# Shaping a minibinder against a thiol peroxidase

The target is a thiol peroxidase from Mycoplasmatota, a type of enzyme that reduces peroxides. Its site centres on a helical stretch bordered by loops.

Target sequence: MQVLFKNKLTNLLGTELKVGDKFPDFKAVDNNLEDFDSKTIKGQRRLIFSIPSIDTGVCEMETTKFFHYFESKENPVVVISQDLPFALKRWCATKESEKVKTLSEFRHHDFANKTGTMLEGIGLLARACFVVDADDTILHVEYCANTHDEPNYKEIFKFFE

Starting binder sequence: SREERYARFRERQRRRGERRIENIEQHPEDVAFYEGMSVEEKKAPFRARFERFMADIDEINAR

Structure prediction before any mutation:
């Protein structure tokens, strides 16, 4: 699968996921450099999304909008990127919410390989969204065809109403 | 209060968006350009997205 990154067609590396697939278990690193295991968020319908970097305006606005939407909800939401945990921690320090969960895979590409989100030759994740049900069934998946474009928020939010 | 928390959150988002727009004006060389594009033409797409973002967080908050 290819997406536009800075207006250039770019291959996504890893295993592309589709509606009806089981979402894979994955490991990442939290803002304190501690291991995060995705099994800790299983058992509920949840949003898992990837961004190129929290340091860019589009990614930052997307992430802020998602966490704002989920502030009043019990559904887990996590964002994952190749950002260093230090950058994610600084960004999280600007929030007044305890529900913000930012994850890094700077050290490993486990998530990227299992979800088909690595931008080949770039070292950043594509912009993607996965709505995952309590039994790990994927209900909705979006790989943004242009990494500069935001996901379809209305389609995603329908699953959490 | 929830209203006070949202007011602070909203003001932070407003200030952050304005700082990003100001950075485009002060450092236009840091934004990818097409030949002949003015500073205002570089700012307009971002300002439109930022205004939509502010409206969207207001709409979410009102629910």
């Amino acid at each position: 699968m290819q997406v536009l990154f800075k207006n250039k067609l770019t291959n996504l590396l890893g295993t592309e996921l589709k509606v009806g697939d089981k979402f894979p278990d994955f490991k990442a690193v939290d803002n304190n450099l501690e291991d995060f295991d995705s099994k800790t968020i299983k058992g509920q319908r949840r949003l898992i999304f990837s961004i190129p970097s929290i340091d860019t305006g589009v990614c930052e606005m997307e992430t802020t909008k998602f966490f704002h939407y989920f502030e009043s909800k019990e559904n887990p939401v996590v964002v994952i990127s190749q950002d260093l945990p230090f950058a994610l921690k600084r960004w999280c320090a600007t929030k007044e919410s305890e529900k913000v969960k930012t994850l890094s895979e700077f050290r490993h590409h486990d998530f990227a390989n299992k979800t088909g989100t690595m931008l080949e030759g770039i070292g950043l994740l594509a912009r993607a969204c996965f709505v995952v049900d309590a039994d790990d069934t994927i209900l909705h998946v979006e790989y943004c065809a242009n990494t500069h474009d935001e996901p379809n928020y209305k389609e995603i939010f329908k699953f959490f109403e | 209060s929830r209203e006070e928390r949202y007011a602070r959150f909203r003001e932070r988002q407003r200030r952050r968006g304005e700082r990003r727009i100001e950075n485009i004006e002060q450092h236009p060389e840091d934004v990818a350009f097409y030949e002949g594009m003015s500073v205002e033409e570089k700012k307009a797409p971002f300002r439109a997205r930022f205004e939509r973002f502010m409206a969207d967080i207001d709409e979410i908050n009102a629910r």

The 63-residue binder lays two helices against the target's Met61, Thr64, Lys65 and His68, with salt bridges around them. Every structure and binding verdict here is computed, not measured.

Each step changes binder residues in the best design so far and is compared with it. Changes carry forward only where stated.

## The helices and their flanks

Problem: Assess whether asparagine in place of Tyr6, tryptophan in place of Phe50 and valine in place of Ile57 damage binding.

Solution: They do; predicted binding suffers, and no reliable pose emerges. Tyr6 and Ile57 both rest against the target's His68, which smaller side chains may cover less well.

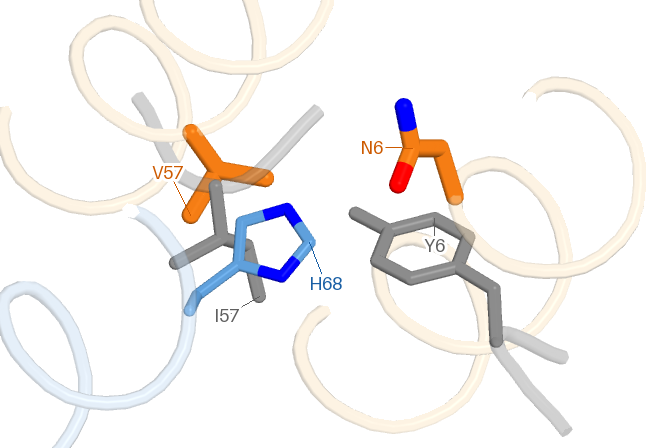
Valine at 57 and asparagine at 6 beside His68, with old side chains gray, new ones orange and target residues blue. Throughout, dashed lines are the polar contacts of just the one model drawn; the text counts only contacts that most of the models share.

Problem: With serine in place of Arg5, leucine for Phe53 and histidine for Arg63, does the binder hold on more tightly?

Solution: Seemingly not; its modelled grip loosens sharply, leaving the pose uncertain. The arginines only graze the target, but Phe53 spans its Met61, Thr64 and Lys65, a surface leaflike rings may cover better than leucine.

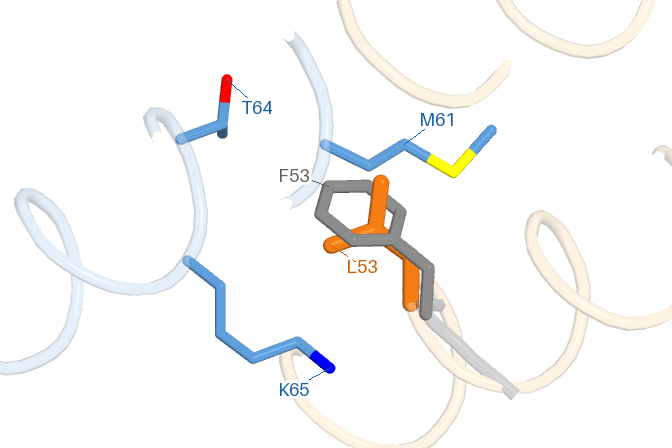
Leucine at 53, overlaid on the earlier pose, by target Met61, Thr64 and Lys65.

Problem: Do threonine in place of Tyr6, lysine for Arg49 and tryptophan for Arg63 affect binding at all?

Solution: Yes, they greatly weaken predicted binding, and placement becomes unreliable. Arg49 lies against the target's Val58 and Met61 while bonding to Glu150 and the His148 backbone. Lysine keeps the charge but offers fewer hydrogen bonds.

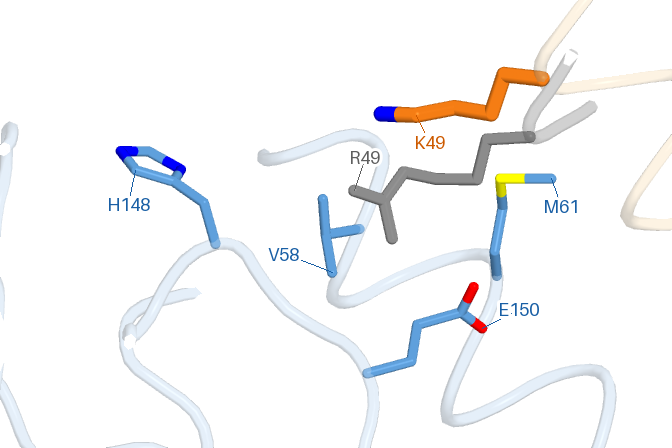
Lysine at 49 near target Val58, Met61, His148 and Glu150.

Problem: Is glutamine in place of both Asp56 and Arg63, with alanine for Ile57, an improvement or a regression?

Solution: A large predicted regression, without a dependable pose. Neutral glutamine cannot keep Asp56's salt bridge to the target's Lys65, and alanine offers little to its His68.

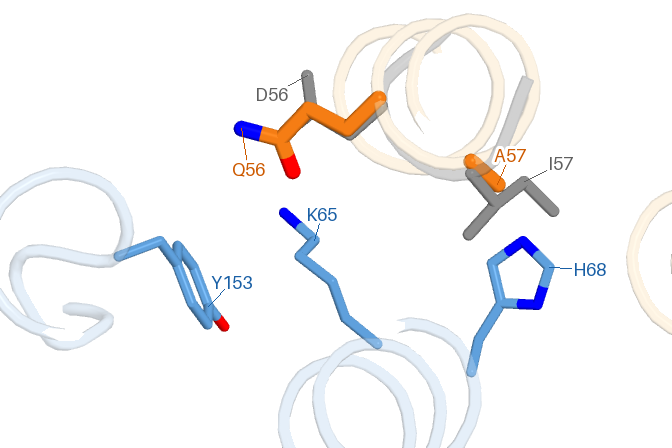
Glutamine at 56 and alanine at 57, overlaid on the earlier pose, by target Lys65 and His68.

Problem: Assess whether glutamine in place of Arg12, valine for Arg16 and leucine for Phe53 damage binding.

Solution: They do; predicted binding suffers badly, with no settled pose. Besides the Phe53 ring, the binder gives up the charges that pair with the target's Glu96 and Glu60.

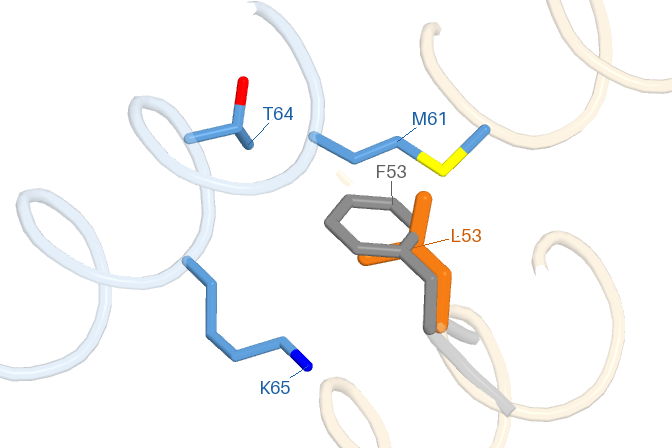
Leucine at 53, overlaid on the earlier pose, facing target Met61, Thr64 and Lys65.

Problem: Do tryptophan in place of Arg16, alanine for Tyr34 and aspartate for Asn61 tighten the hold?

Solution: Seemingly not; the modelled grip stays similar. Trp16 trades a salt bridge for a hydrogen bond to the target's Glu60 and spreads over its Gly57 and Met61. Asp61 meets target His68 as Ile57 leaves it, so gains and losses may cancel.

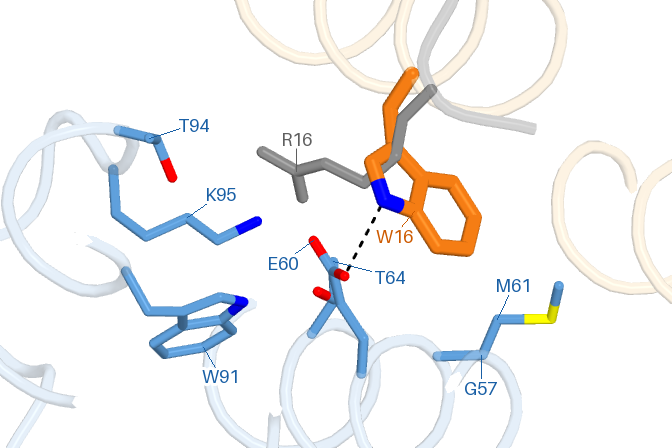
Tryptophan at 16 near target Gly57, Glu60 and Met61.

Problem: Do asparagine in place of Arg8, serine for Tyr34 and histidine for Ile57 do anything to binding?

Solution: Yes, predicted binding weakens greatly and the pose is in doubt. Arg8 and Tyr34 make only glancing contact, so a plausible cause is polar histidine where Ile57 meets the target's His68.

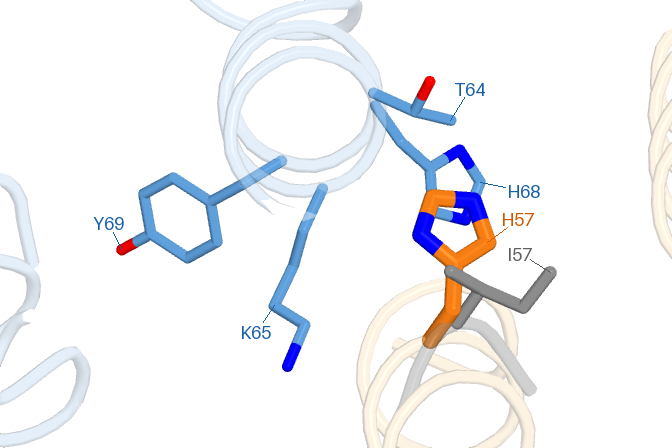
Histidine at 57, overlaid on the earlier pose, beside target His68.

Problem: Is glutamine in place of both Arg12 and Arg20, with lysine for Arg49, an improvement or a regression?

Solution: A predicted regression. Lys49 pairs with the target's Asp149 but loses its Met61, His148 and Glu150. Gln12 exchanges a salt bridge with target Glu96 for a hydrogen bond to the Thr94 backbone, and Gln20 hardly reaches Gly57. The new contacts apparently fall short.

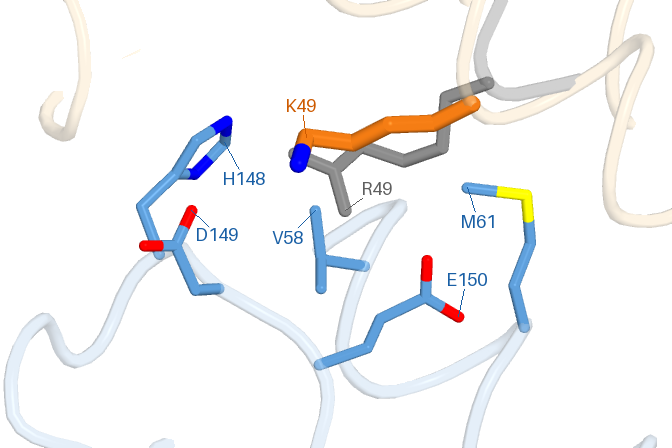
Lysine at 49 among target Val58, Met61, His148, Asp149 and Glu150.

Problem: Assess whether tyrosine in place of Phe50, leucine for Phe53 and histidine for Ile60 damage binding.

Solution: They do, severely, in a prediction that yields no firm pose. Ile60 nestles among the target's Lys65, His68 and Tyr69, where histidine may be too polar, though the loss of Phe53 could suffice.

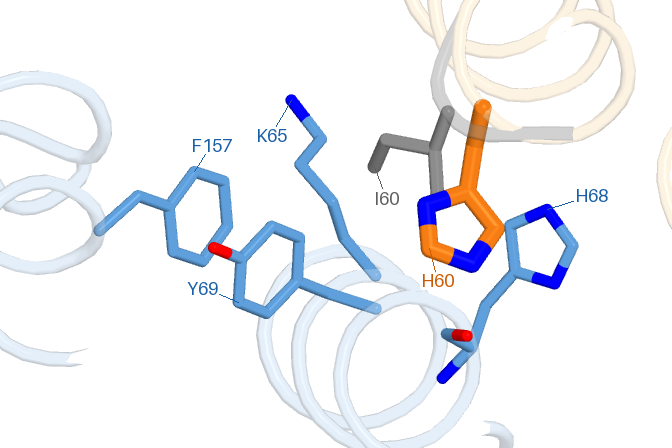
Histidine at 60, overlaid on the earlier pose, by target Lys65, His68 and Tyr69.

Problem: With arginine in place of Gln13, tryptophan for Arg16 and lysine for Arg20, is the hold tighter?

Solution: Seemingly not; the modelled grip loosens. Arg13 leaves the target's Thr64 to pair with Glu60, but sits near the like-charged Lys95. Trp16 makes no hydrogen bond this time, and Lys20 drops the contact with target Gly57.

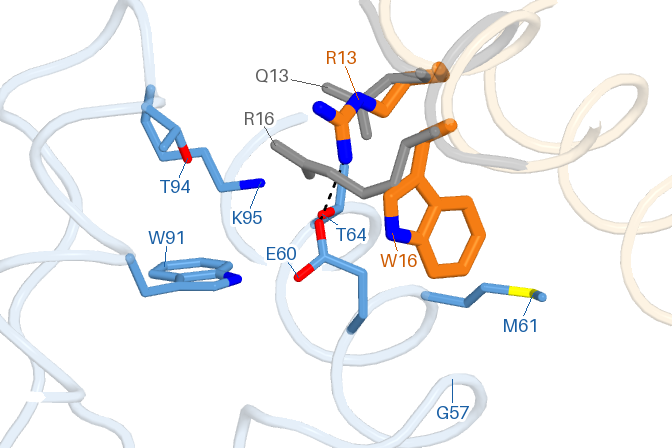
Tryptophan at 16 and arginine at 13 near target Glu60, Thr64 and Lys95.

Problem: Do methionine in place of Phe9, asparagine for Arg49 and glutamate for Ile60 affect binding?

Solution: Yes, they sharply weaken predicted binding, leaving no trustworthy pose. Phe9's ring on the target's Thr64 and His68 is gone, asparagine is probably too short to reach its Glu150, and a charge replaces Ile60's hydrophobic surface.

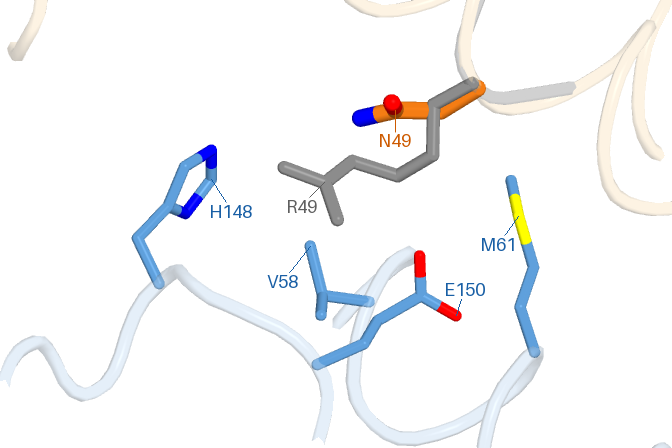
Asparagine at 49, overlaid on the earlier pose, near target His148 and Glu150.

Problem: Are lysine in place of Arg12, tyrosine for Phe50 and glutamate for Asp56 an improvement or a regression?

Solution: A large predicted regression, with uncertain placement. Every charge survives, so the salt bridges to the target's Glu96 and Lys65 may depend on geometry, or the hydroxyl at 50 may fit poorly.

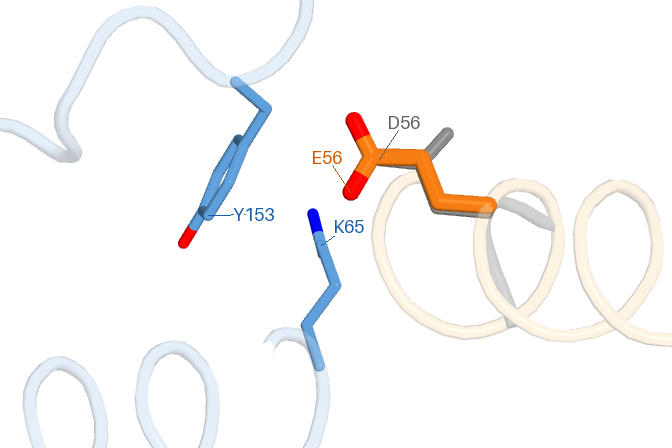
Glutamate at 56, overlaid on the earlier pose, near target Lys65 and Tyr153.

Problem: Assess whether alanine in place of Arg16, leucine for Ile60 and phenylalanine for Arg63 damage binding.

Solution: They do; predicted binding drops steeply and the pose is unresolved. Alanine cannot bond to the target's Glu60 as Arg16 does, and leucine branches differently from Ile60, perhaps fitting worse by its Tyr69.

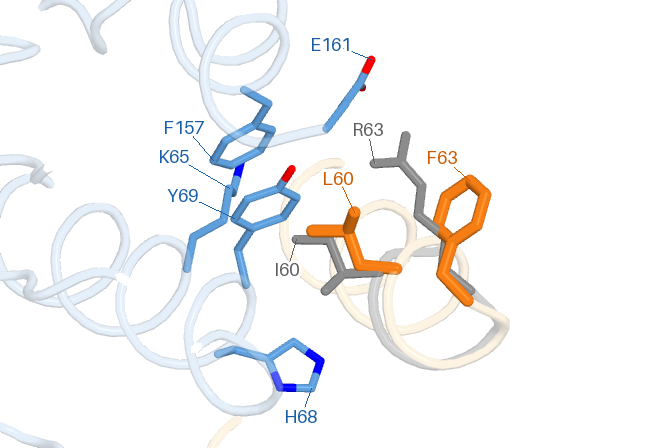
Leucine at 60 and phenylalanine at 63, overlaid on the earlier pose, near target Tyr69 and Glu161.

Problem: Do glutamine in place of Arg5, valine for Ile57 and leucine for Ile60 tighten the hold?

Solution: Seemingly not; the modelled grip is far looser, with no clear pose. Both isoleucines touch the target's His68, suggesting that shape matters here as well as hydrophobicity.

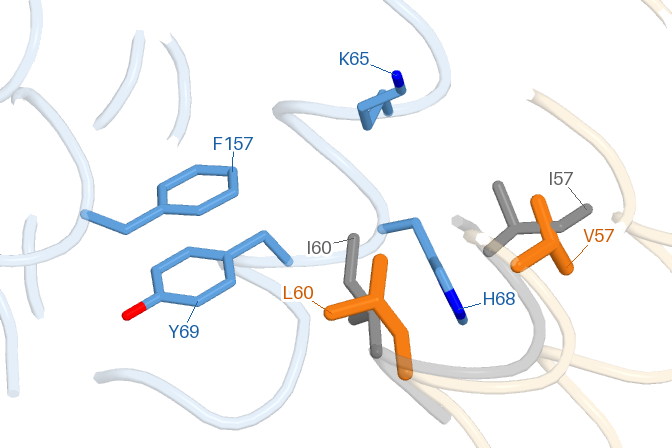
Leucine at 60 and valine at 57, overlaid on the earlier pose, by target His68 and Tyr69.

## The connecting loop and the helical core

Problem: Do lysine in place of Arg2, tyrosine for Phe33 and alanine for Pro45 affect binding?

Solution: Yes, they greatly strengthen predicted binding, and all three carry forward. Phe33 has no steady contact, whereas Tyr33 lies against the target's Lys6 and His148 and hydrogen-bonds to Thr147. The binder's Glu29 and Ala32 also reach the target. Loop engagement may explain the gain, though Ala45, which makes no steady contact, could help by steadying its helix.

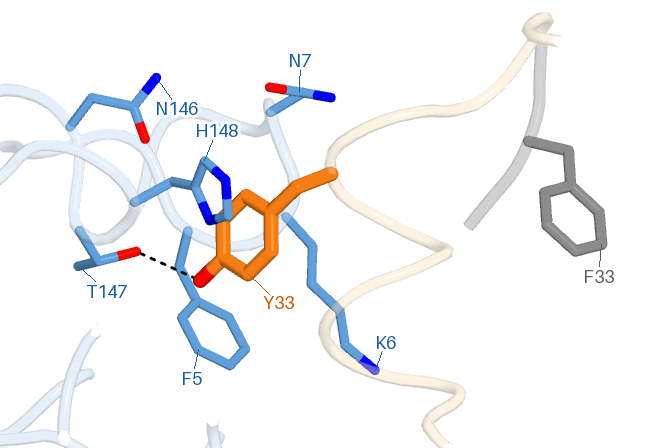
Tyrosine at 33 near target Lys6, Thr147 and His148, with the old binder overlaid on the new pose.

Problem: Are lysine in place of Gln26, proline for Ala32 and leucine for Ile57 an improvement or a regression?

Solution: Neither; predicted binding is on par, so none is kept. Leu57 preserves both packing and the backbone hydrogen bond with the target's His68. Position 32 shifts from target Lys6 to His148, and 26 still makes no lasting contact.

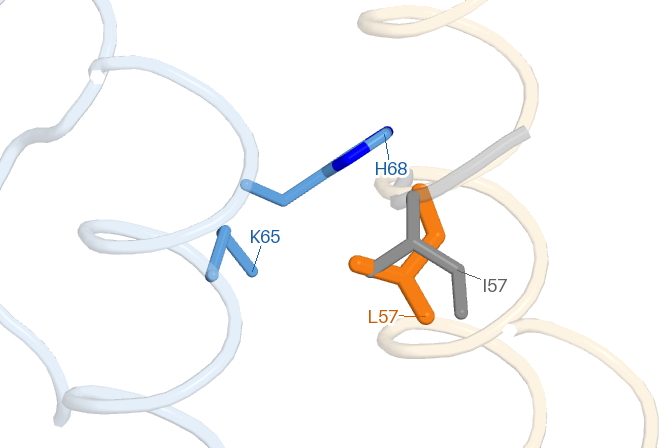
Leucine at 57 beside target Lys65 and His68.

Problem: Assess whether lysine in place of Arg12, isoleucine for Phe46 and tyrosine for Phe53 damage binding.

Solution: They do; predicted binding suffers heavily, with no credible pose. Both phenylalanines press on the target's Met61, so removing one ring and adding a hydroxyl to the other may disrupt this hydrophobic patch.

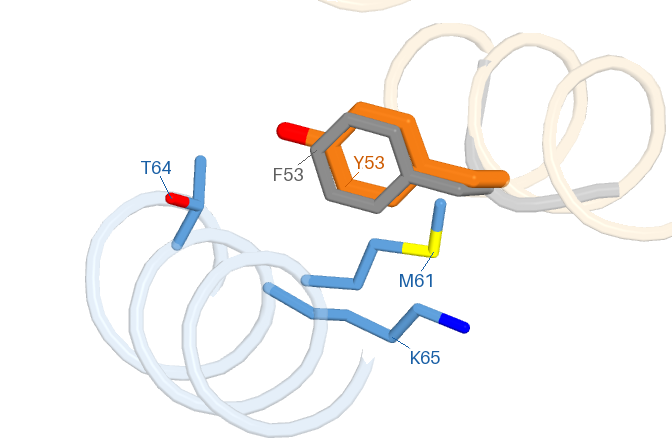
Tyrosine at 53 by target Met61, Thr64 and Lys65.

Problem: With histidine in place of both Tyr6 and Arg16, and asparagine for Tyr33, is the hold tighter?

Solution: Seemingly yes; the modelled grip tightens, and these changes carry forward. His16 hydrogen-bonds to the target's Glu60 without arginine's charge near its Lys95. Asn33 gives up tyrosine's contacts to bond with target Asn7, while the binder's Glu29 and Ala32 take up target His148. His6 only brushes target His68, which gains a hydrogen bond from Asn61. No single change can be credited.

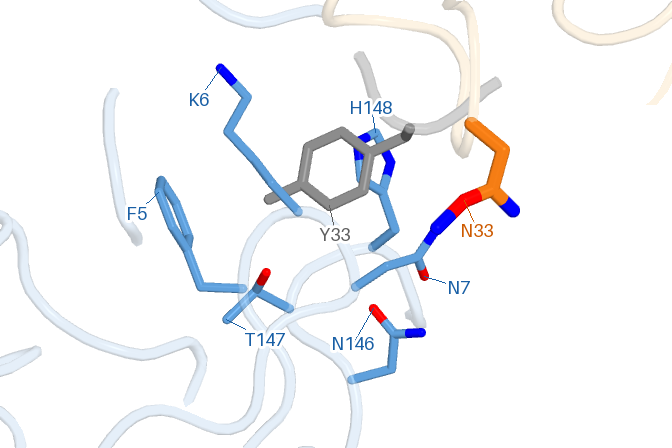
Asparagine at 33 near target Lys6, Asn7, Thr147 and His148.

Problem: Do tryptophan in place of both Phe9 and Phe46, and glutamate for Tyr34, affect binding?

Solution: Yes, predicted binding weakens greatly and the pose becomes doubtful. Phe9 fits against the target's Thr64 and His68, and Phe46 against its Gly57 and Met61. Larger rings may crowd these spots.

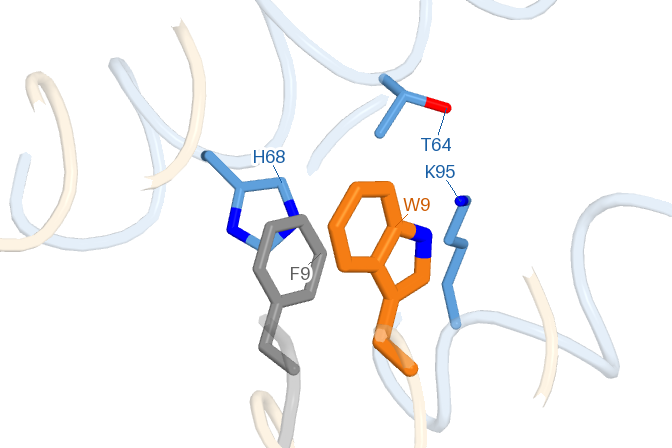
Tryptophan at 9 near target Thr64, His68 and Lys95.

## The whole interface

The best design overall adds Lys2, His6, His16, Asn33 and Ala45 to the starting binder. It has a confidently modelled interface and far better predicted binding.

Final binder sequence: SKEERHARFRERQRRHGERRIENIEQHPEDVANYEGMSVEEKKAAFRARFERFMADIDEINAR

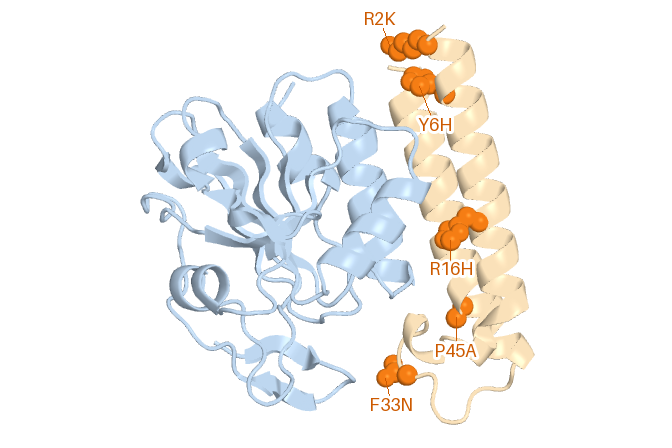
The final complex, with the target pale blue, the binder pale orange and changed side chains as orange spheres.

Changes always come in threes, so lessons about single positions are inferences. The predictions favor a hydrophobic core of Phe9, Phe46, Phe53 and Ile60, with isoleucine or leucine at 57, covering the target from Met61 to Tyr69. Around it they favor Arg49 reaching the target's His148 and Glu150, Asp56 pairing with its Lys65, Arg12 beside its Glu96, and a hydrogen-bonding side chain at 16 facing its Glu60. They also favor a binder loop that engages target His148, with tyrosine or asparagine at 33.

The predictions argue against resizing the core rings, adding polarity to the core, shrinking 57, or assuming that a side chain of the same charge preserves a salt bridge.